Designing a minibinder for a Shewanella GNAT family N-acetyltransferase

The target is a GNAT family N-acetyltransferase from Shewanella.

Target sequence: MFIRKAIPSDINEMSALMMCSAKQHITPILDEKAEVLLLNSMSTDKLAQYFDEDHDYYVAIIDDQIVGLIGMKAVSHLLHLFVSDAFQGRGLARRLWKTAKMAALNGAELMAFTVNSAINAQKVYKKLGFVPIDGIRTCNGFSDIPMTLTLSNVDEKAE

Starting binder sequence: MLSRRSRRAMRRFLEAHQELYERRGGNPTREDVLAEAGMSPEEADRLAEALLRNRSRANRQIHRAFVRLLGDLADSPELPAFARLRRAAQ

Structure prediction before any mutation:
Amino acid sequence: MFIRKAIPSDINEMSALMMCSAKQHITPILDEKAEVLLLNSMSTDKLAQYFDEDHDYYVAIIDDQIVGLIGMKAVSHLLHLFVSDAFQGRGLARRLWKTAKMAALNGAELMAFTVNSAINAQKVYKKLGFVPIDGIRTCNGFSDIPMTLTLSNVDEKAE
Amino acid sequence: MLSRRSRRAMRRFLEAHQELYERRGGNPTREDVLAEAGMSPEEADRLAEALLRNRSRANRQIHRAFVRLLGDLADSPELPAFARLRRAAQ
């Protein structure tokens, strides 16, 4: 198992992973309009657009298959974090996050990371160190919780 | 580019929010965050002005977080930089 930066030939598999996960865990609680909007944001066309924009993706590979992915928008915003259900509980989300976080810090001086968490994903982000900064927001039938992870300066912990 | 003093002030603010949230198990009031950070509303407005002068795509989401945490301060006529920062974060 290893993690690498995503390349354009990964897009079809990435889209399939994200849509499968969303259909299993997110869209059942969405109305029809919100479901269409969410799934469209995970389409191959949208991912191709993101690869041309200020987005960085990393994929976790097991047996030549993408089993997880993380996408960062504009360096510091966690946009996508997905792990295949069959590979849950192996620390893949934390490893994907660590990879993306280190890459972002290597390329920029940052104070914090942000994420807009799905209601049922908040616990995952809290384990990564994110805290809520606002209550539940609803827009276009989709609800999320904005969260931040404040970065320590070099003198916050003795290590 | 944001000055070292402004970066330190923003970090103090964000750390104060995180500490209060963890300690209390919920979102603190903006007054509590400012007090914990040792920051007056006027200092927060000066920080907002510095952020407006030094916006980047990498800081855009952090700017939105800052505005959200200070809520109604963005509507104060004596703190005009917040109103401008909120509009810019849209």
């Amino acid at each position: 198992m290893f993690i690498r930066k995503a390349i354009p030939s990964d897009i079809n598999e990435m889209s399939a992973l994200m849509m499968c996960s969303a259909k299993q865990h997110i869209t059942p609680i969405l109305d029809e309009k919100a479901e269409v909007l969410l799934l469209n944001s995970m389409s191959t066309d949208k991912l191709a657009q993101y690869f041309d924009e200020d987005h960085d993706y990393y994929v976790a590979i097991i047996d030549d298959q993408i089993v997880g992915l993380i996408g960062m928008k504009a360096v510091s915003h966690l946009l996508h974090l997905f792990v295949s259900d069959a590979f849950q509980g192996r620390g893949l989300a934390r490893r994907l996050w660590k990879t993306a976080k280190m890459a972002a810090l290597n390329g920029a001086e940052l104070m914090a990371f942000t994420v807009n968490s799905a209601i049922n994903a908040q616990k995952v982000y809290k384990k990564l160190g994110f805290v809520p900064i606002d209550g539940i927001r609803t827009c276009n039938g989709f609800s999320d919780i904005p969260m931040t992870l404040t970065l320590s300066n070099v003198d916050e912990k003795a290590e | 580019m944001l000055s070292r003093r402004s970066r330190r002030a923003m970090r103090r603010f964000l750390e104060a929010h995180q500490e209060l949230y963890e300690r209390r198990g919920g979102n603190p009031t903006r007054e509590d965050v400012l007090a914990e950070a040792g920051m007056s509303p006027e200092e927060a407005d000066r920080l907002a002005e510095a952020l407006l002068r030094n916006r980047s795509r990498a800081n855009r989401q952090i700017h939105r977080a800052f505005v959200r945490l200070l809520g109604d301060l963005a509507d104060s006529p004596e703190l005009p930089a917040f109103a401008r920062l909120r509009r810019a974060a849209q």

All structures and binding effects described here are computed predictions, and none has been measured.

1. What does Leu14Ile, in the binder's first helix, do to the starting design? Result: Predicted affinity decreases. Isoleucine keeps the hydrophobic character but branches closer to the backbone, which generally suits a helix less well. Neither design has a reliable bound position, so contacts cannot explain the loss. The starting design remains the parent.

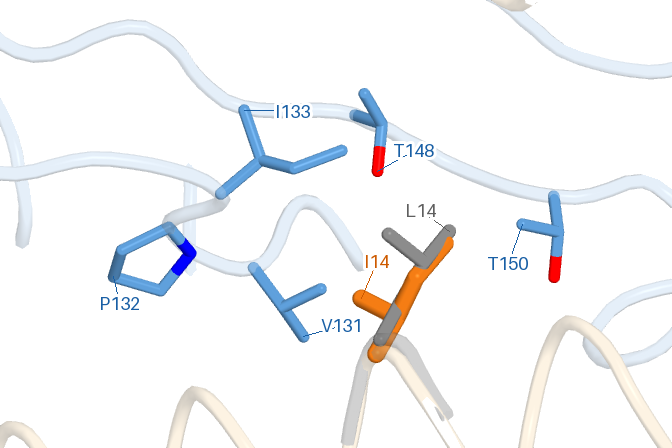
Leu14Ile, with the old binder laid onto the new pose, shows the old side chain in gray, the new one in orange, and target residues including Ile133, Thr148 and Thr150 in blue. Each close-up shows one of several predicted models, with close polar atoms joined by dashes; the discussion ignores those that don't recur across predictions.

2. How does Leu14His/Glu15Arg/Asn27Val compare with the parent? Result: This mutant decreases predicted affinity. It makes one site in the first helix more polar, reverses the charge beside it and puts a hydrophobic residue in a loop. Its placement on the target is uncertain, and no single change can be blamed.

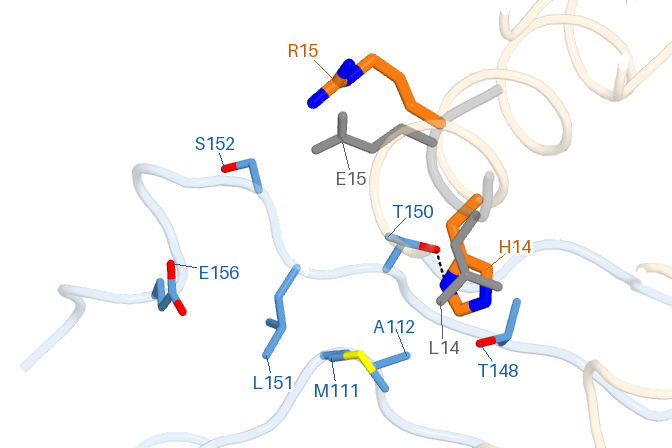
Leu14His and Glu15Arg are shown with target residues including Met111, Thr150 and Glu156.

3. What follows from Arg7Ala/Met10Tyr/Leu14His/Ala65Leu? Result: There is a decrease in predicted affinity. The first helix loses a positive charge and trades flexible hydrophobic side chains for rings, while the fourth gains bulk. No dependable pose emerges to show which of these matters.

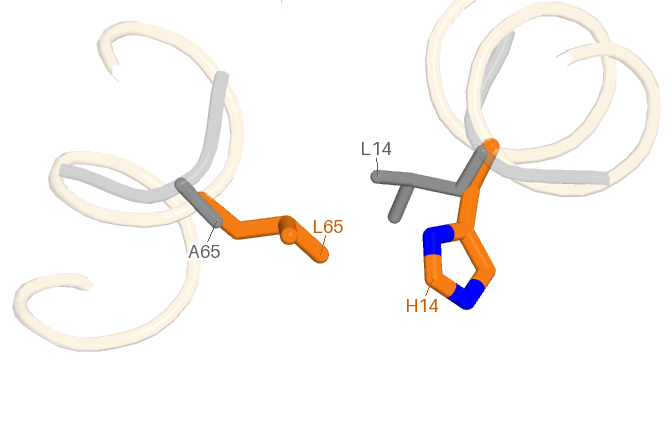
Leu14His and Ala65Leu appear with the old binder laid onto the new pose and no target residue near enough to draw.

4. What is the effect of Gln61Arg/Arg68Glu/Leu69Ala in the fourth helix? Result: Predicted affinity decreases. The changes rearrange charge along the helix and shorten a hydrophobic side chain, but the binding mode is still unresolved and offers no explanation.

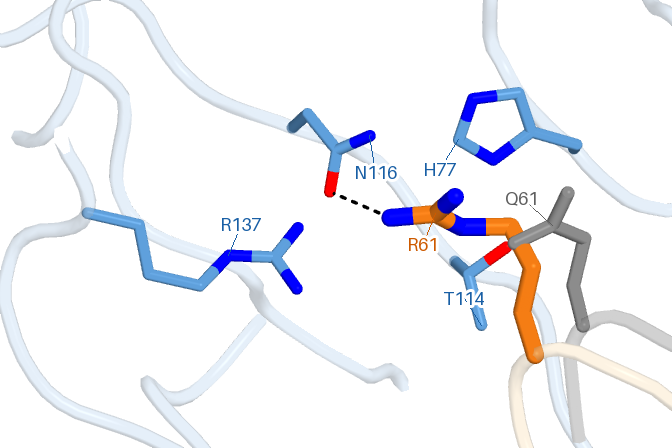
Gln61Arg is shown with target His77, Thr114, Asn116 and Arg137.

5. How does Met10Ser fare on its own? Result: The change decreases predicted affinity. A small polar residue replaces a long hydrophobic one in the first helix. Lost packing surface may be the cause, though there is no trustworthy pose to check this against.

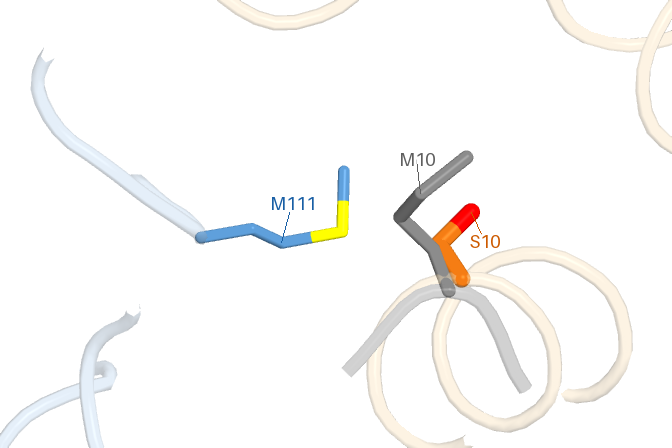
Met10Ser is shown with target Met111.

6. What happens with Glu15His? Result: Predicted affinity stays about the same. Removing this negative charge from the first helix leaves the binder's placement as uncertain as before, and the parent is kept.

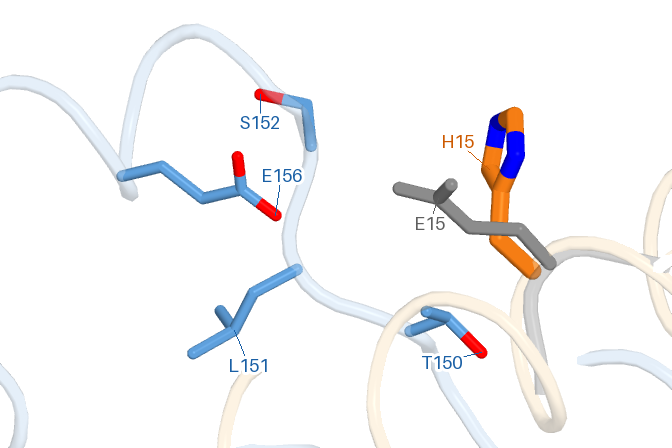
Glu15His is shown with target Thr150, Leu151, Ser152 and Glu156.

7. What does Ala58Gly/Asn59Glu/Gln61Asn/Ala65Ile do to the fourth helix and the loop before it? Result: Predicted affinity increases, and this mutant becomes the parent. A credible pose now appears. Binder Asn61 hydrogen-bonds to the target's Ser76, including its backbone, and to Thr114, and rests against His77 and Thr114. Binder Ile65 packs against target Thr114 and Thr148, whose methyl groups suit a hydrophobic partner. In the loop, Gly58 grazes target Ser76 and Leu110, while Glu59 makes no lasting contact. The contacts point to Asn61 and Ile65 as likely contributors, but neither is tested alone.

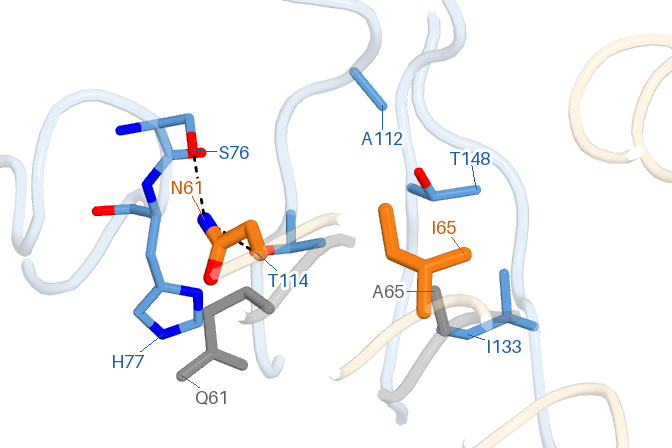
Gln61Asn and Ala65Ile are shown with target residues including Ser76, His77, Thr114 and Thr148.

8. How does the new parent respond to Glu15Asn? Result: Predicted affinity is essentially unchanged, and the parent stays. Binder Glu15 only brushes target Thr150, Leu151 and Ser152, and Asn15 is just as loosely placed by Thr150 and Glu156. A position on the rim would explain why both asparagine and histidine make little difference.

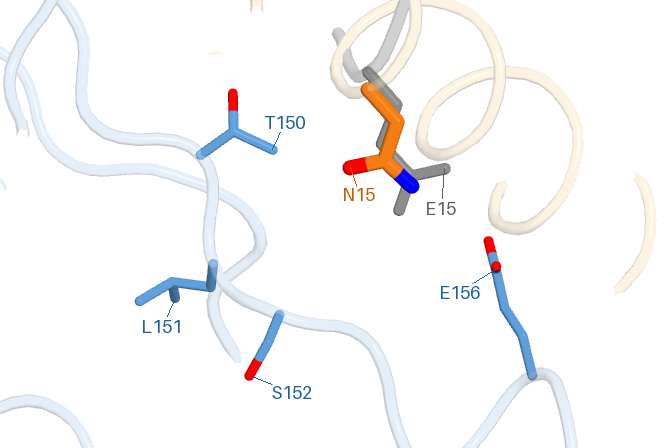
Glu15Asn is shown with target Thr150, Leu151, Ser152 and Glu156.

9. What comes of Leu69Val in the fourth helix? Result: Predicted affinity holds roughly steady, so the change is not kept. Binder Leu69 packs against target Ile133, which the shorter valine hardly reaches. Elsewhere, binder Arg57 gains a salt bridge to target Asp56, and Asn61 exchanges its hydrogen bond to Thr114 for one to the Ala112 backbone. These gains and losses may cancel.

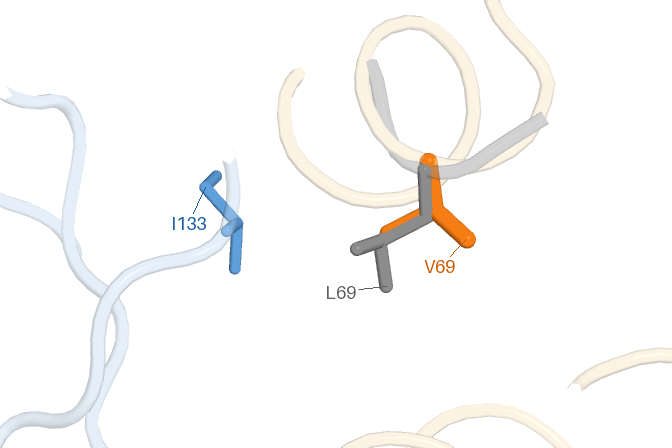
Leu69Val is shown with target Ile133.

10. How does Arg57Ala/Ile62Leu/Leu69Ile compare? Result: Predicted affinity increases greatly, making this the next parent. Loop residue Arg57 gives up a salt bridge to target Asp54, and Ala57 lies lightly against Ala74, Val75 and Ser76. In the fourth helix, Leu62 and Ile69 keep their predecessors' packing partners, target Met111 and Ile133 respectively. Better shape matching is plausible, but these contacts do not account for so large a gain, and the three changes are not separated.

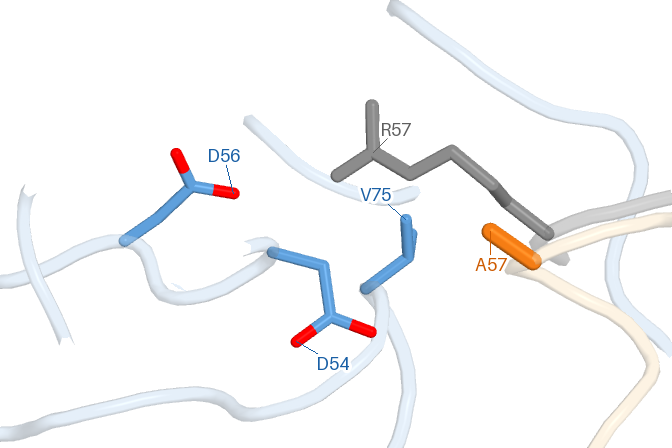
Arg57Ala is shown with target Asp54, Asp56 and Val75.

11. What is the outcome of His17Tyr/Asn61Gln/Ile65Phe/Arg68Glu? Result: Predicted affinity decreases sharply. The mutant has no reliable pose and is dropped. In the parent, binder His17 hydrogen-bonds to the backbone of target Pro132 and packs against Ile133. Asn61 bonds to Ser76, Ala112 and Thr114, Ile65 fits against Thr114, Ile133 and Thr148, and Arg68 forms a salt bridge with Asp134. Larger side chains may crowd the fit, and Glu68 could repel Asp134, even though it removes a positive charge near target Arg137.

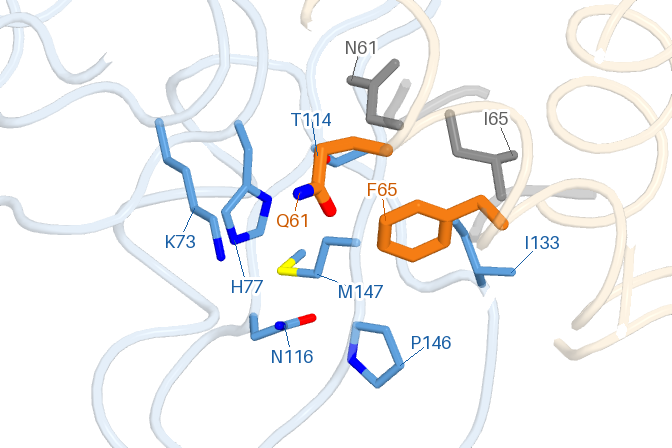
Asn61Gln and Ile65Phe are shown with target residues including His77, Thr114, Ile133 and Pro146.

12. What does Asn27Asp/Arg60Ser/Asn61Ser produce? Result: A large decrease in predicted affinity follows, and the parent stays. Its loop residue Asn27 touches target Pro132 and hydrogen-bonds to the Asp134 backbone, while its Arg60 pairs with Asp54. The mutant no longer settles in a clear position. Asp27 would bring negative charge near Asp134, Ser60 cannot form a salt bridge, and Ser61 may be too short for asparagine's hydrogen bonds. Any of these could contribute.

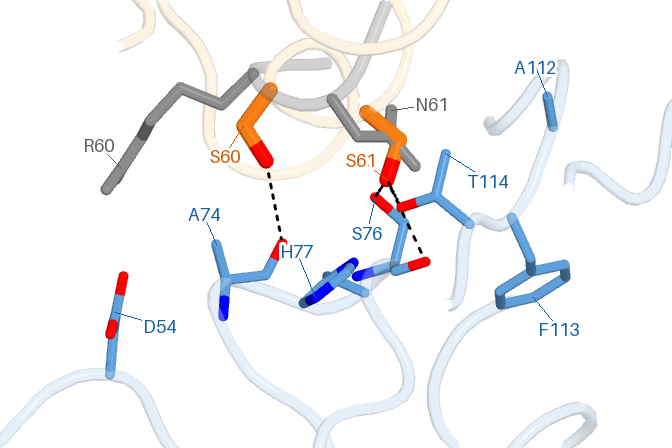
Asn61Ser and Arg60Ser are shown with target residues including Asp54, Ser76, Ala112 and Thr114.

13. How does the binder fare with Leu14Ile/Tyr21Ala/Ile69Phe? Result: Its predicted affinity decreases greatly, and the changes are discarded. In the parent, Leu14 packs against target Met111 and Thr150, Tyr21 against Val131 and Pro132, and Ile69 against Ile133. The mutant's pose is uncertain. Reshaping one of these side chains, cutting another short and enlarging the third probably spoils their fit to this largely nonpolar surface.

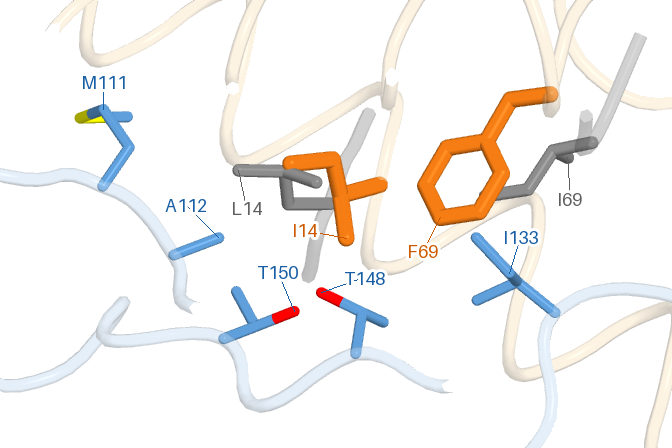
Leu14Ile and Ile69Phe are shown with target residues including Met111, Ile133 and Thr150.

14. What about Leu2Asn/Leu14Ile/Tyr21Phe? Result: Predicted affinity decreases steeply. The parent is retained, and the mutant lacks a dependable pose. Binder Leu2 only skims target Met111, and Phe21 keeps the ring that tyrosine lays on Val131 and Pro132. Suspicion falls on Leu14Ile, which is also unfavorable alone in the starting design, though the other changes, including the loss of the tyrosine hydroxyl, cannot be excluded.

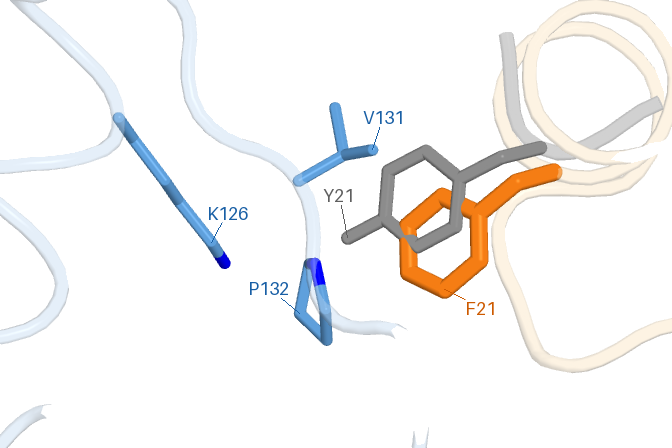
Tyr21Phe, with the mutant laid onto the earlier design's pose, is shown with target Lys126, Val131 and Pro132.

15. What is the effect of Leu14Lys/Glu15Asp/Gln18Glu/Arg68Gly? Result: The mutant greatly decreases predicted affinity and is set aside. It has no well-defined bound position. Binder Glu15 and Gln18 have only glancing contact with target Thr150, so the other changes are likelier causes. Lys14 puts a charge where leucine packs against Met111. Gly68 removes both the Asp134 salt bridge and the packing against Ile133 and Arg137, and may loosen the helix.

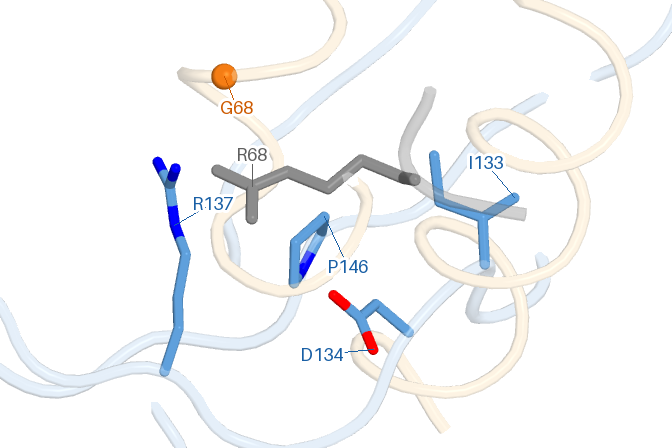
Arg68Gly, with the mutant laid onto the earlier design's pose, is shown with target Ile133, Asp134, Arg137 and Pro146.

16. What does Leu2Lys do at the binder's N-terminal end? Result: Predicted affinity increases, and the change is carried forward. Leu2 makes only marginal contact with target Met111, and Lys2 has no persistent partner, so the contacts do not explain the gain. A charged residue may simply suit this loop position better than a poorly packed hydrophobic one.

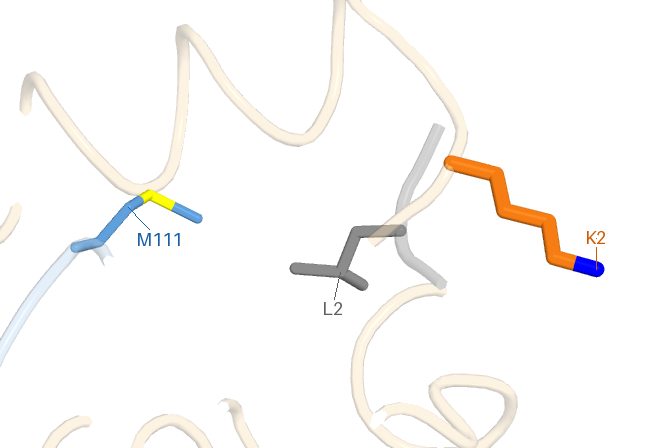
Leu2Lys is shown with target Met111.

17. How does Arg7Met/Tyr21Val/Gly58Tyr/Ile69Leu compare with this parent? Result: Predicted affinity decreases by a wide margin, so the parent stands. Binder Met7 still packs against target Met111 but lacks arginine's salt bridge to Glu109. Val21 keeps Val131 but loses Pro132, and Leu69 still meets Ile133. Tyr58 replaces glycine's backbone hydrogen bond to Ser76 with packing against Ser76 and Leu110 and a hydrogen bond to the Met111 backbone. Although binder Gln18 gains contact with Val131, Arg60 loses Asp54, Asn61 loses the Ala112 backbone and Leu62 loses Met111. The bulky tyrosine may displace the neighboring helix, but no mutant tests it alone.

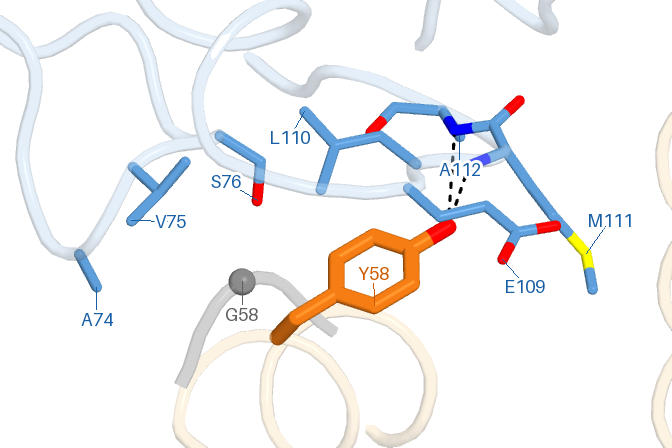
Gly58Tyr is shown with target residues including Ser76, Leu110, Met111 and Ala112.

The best design is mutant 16, which carries Leu2Lys/Arg57Ala/Ala58Gly/Asn59Glu/Gln61Asn/Ile62Leu/Ala65Ile/Leu69Ile. Its predicted affinity is far above that of the starting design, and its interface is modelled with confidence.

Final binder sequence: MKSRRSRRAMRRFLEAHQELYERRGGNPTREDVLAEAGMSPEEADRLAEALLRNRSAGERNLHRIFVRILGDLADSPELPAFARLRRAAQ

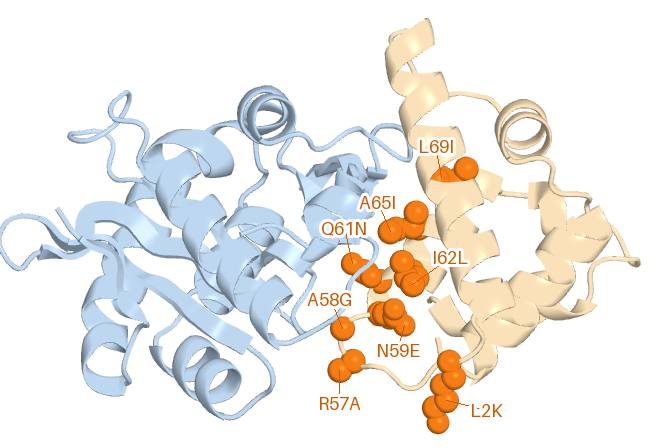
The final complex has the target in pale blue, the binder in pale orange, and side chains that differ from the start as orange spheres.

The predictions favor a binder whose first and fourth helices cover the target's Met111 and Ile133 with well-fitted hydrophobic side chains. Binder Met10, Leu14 and Leu62 gather around Met111, while Ile65 and Ile69 meet Ile133, with Ile65 also reaching Thr114 and Thr148. Ring-bearing residues extend the contact: His17 bonds to the target's Pro132 backbone, and Tyr21 lies on Val131 and Pro132.

The favored polar contacts are hydrogen bonds from binder Asn61 to target Ser76, Ala112 and Thr114, and from the backbone of a small Gly58 to Ser76. Arginines at binder positions 7, 60 and 68 pair with target Glu109, Asp54 and Asp134. Position 15 tolerates different polar residues, and position 2 does better with lysine than leucine.

The predictions argue against replacing Leu14, shrinking Met10 or Tyr21, resizing Asn61, removing those arginines, or placing aromatic bulk at 58, 65 or 69. Of these cautions, only Leu14Ile and Met10Ser are tested singly, both without a reliable pose, so the rest are inferences from combined changes.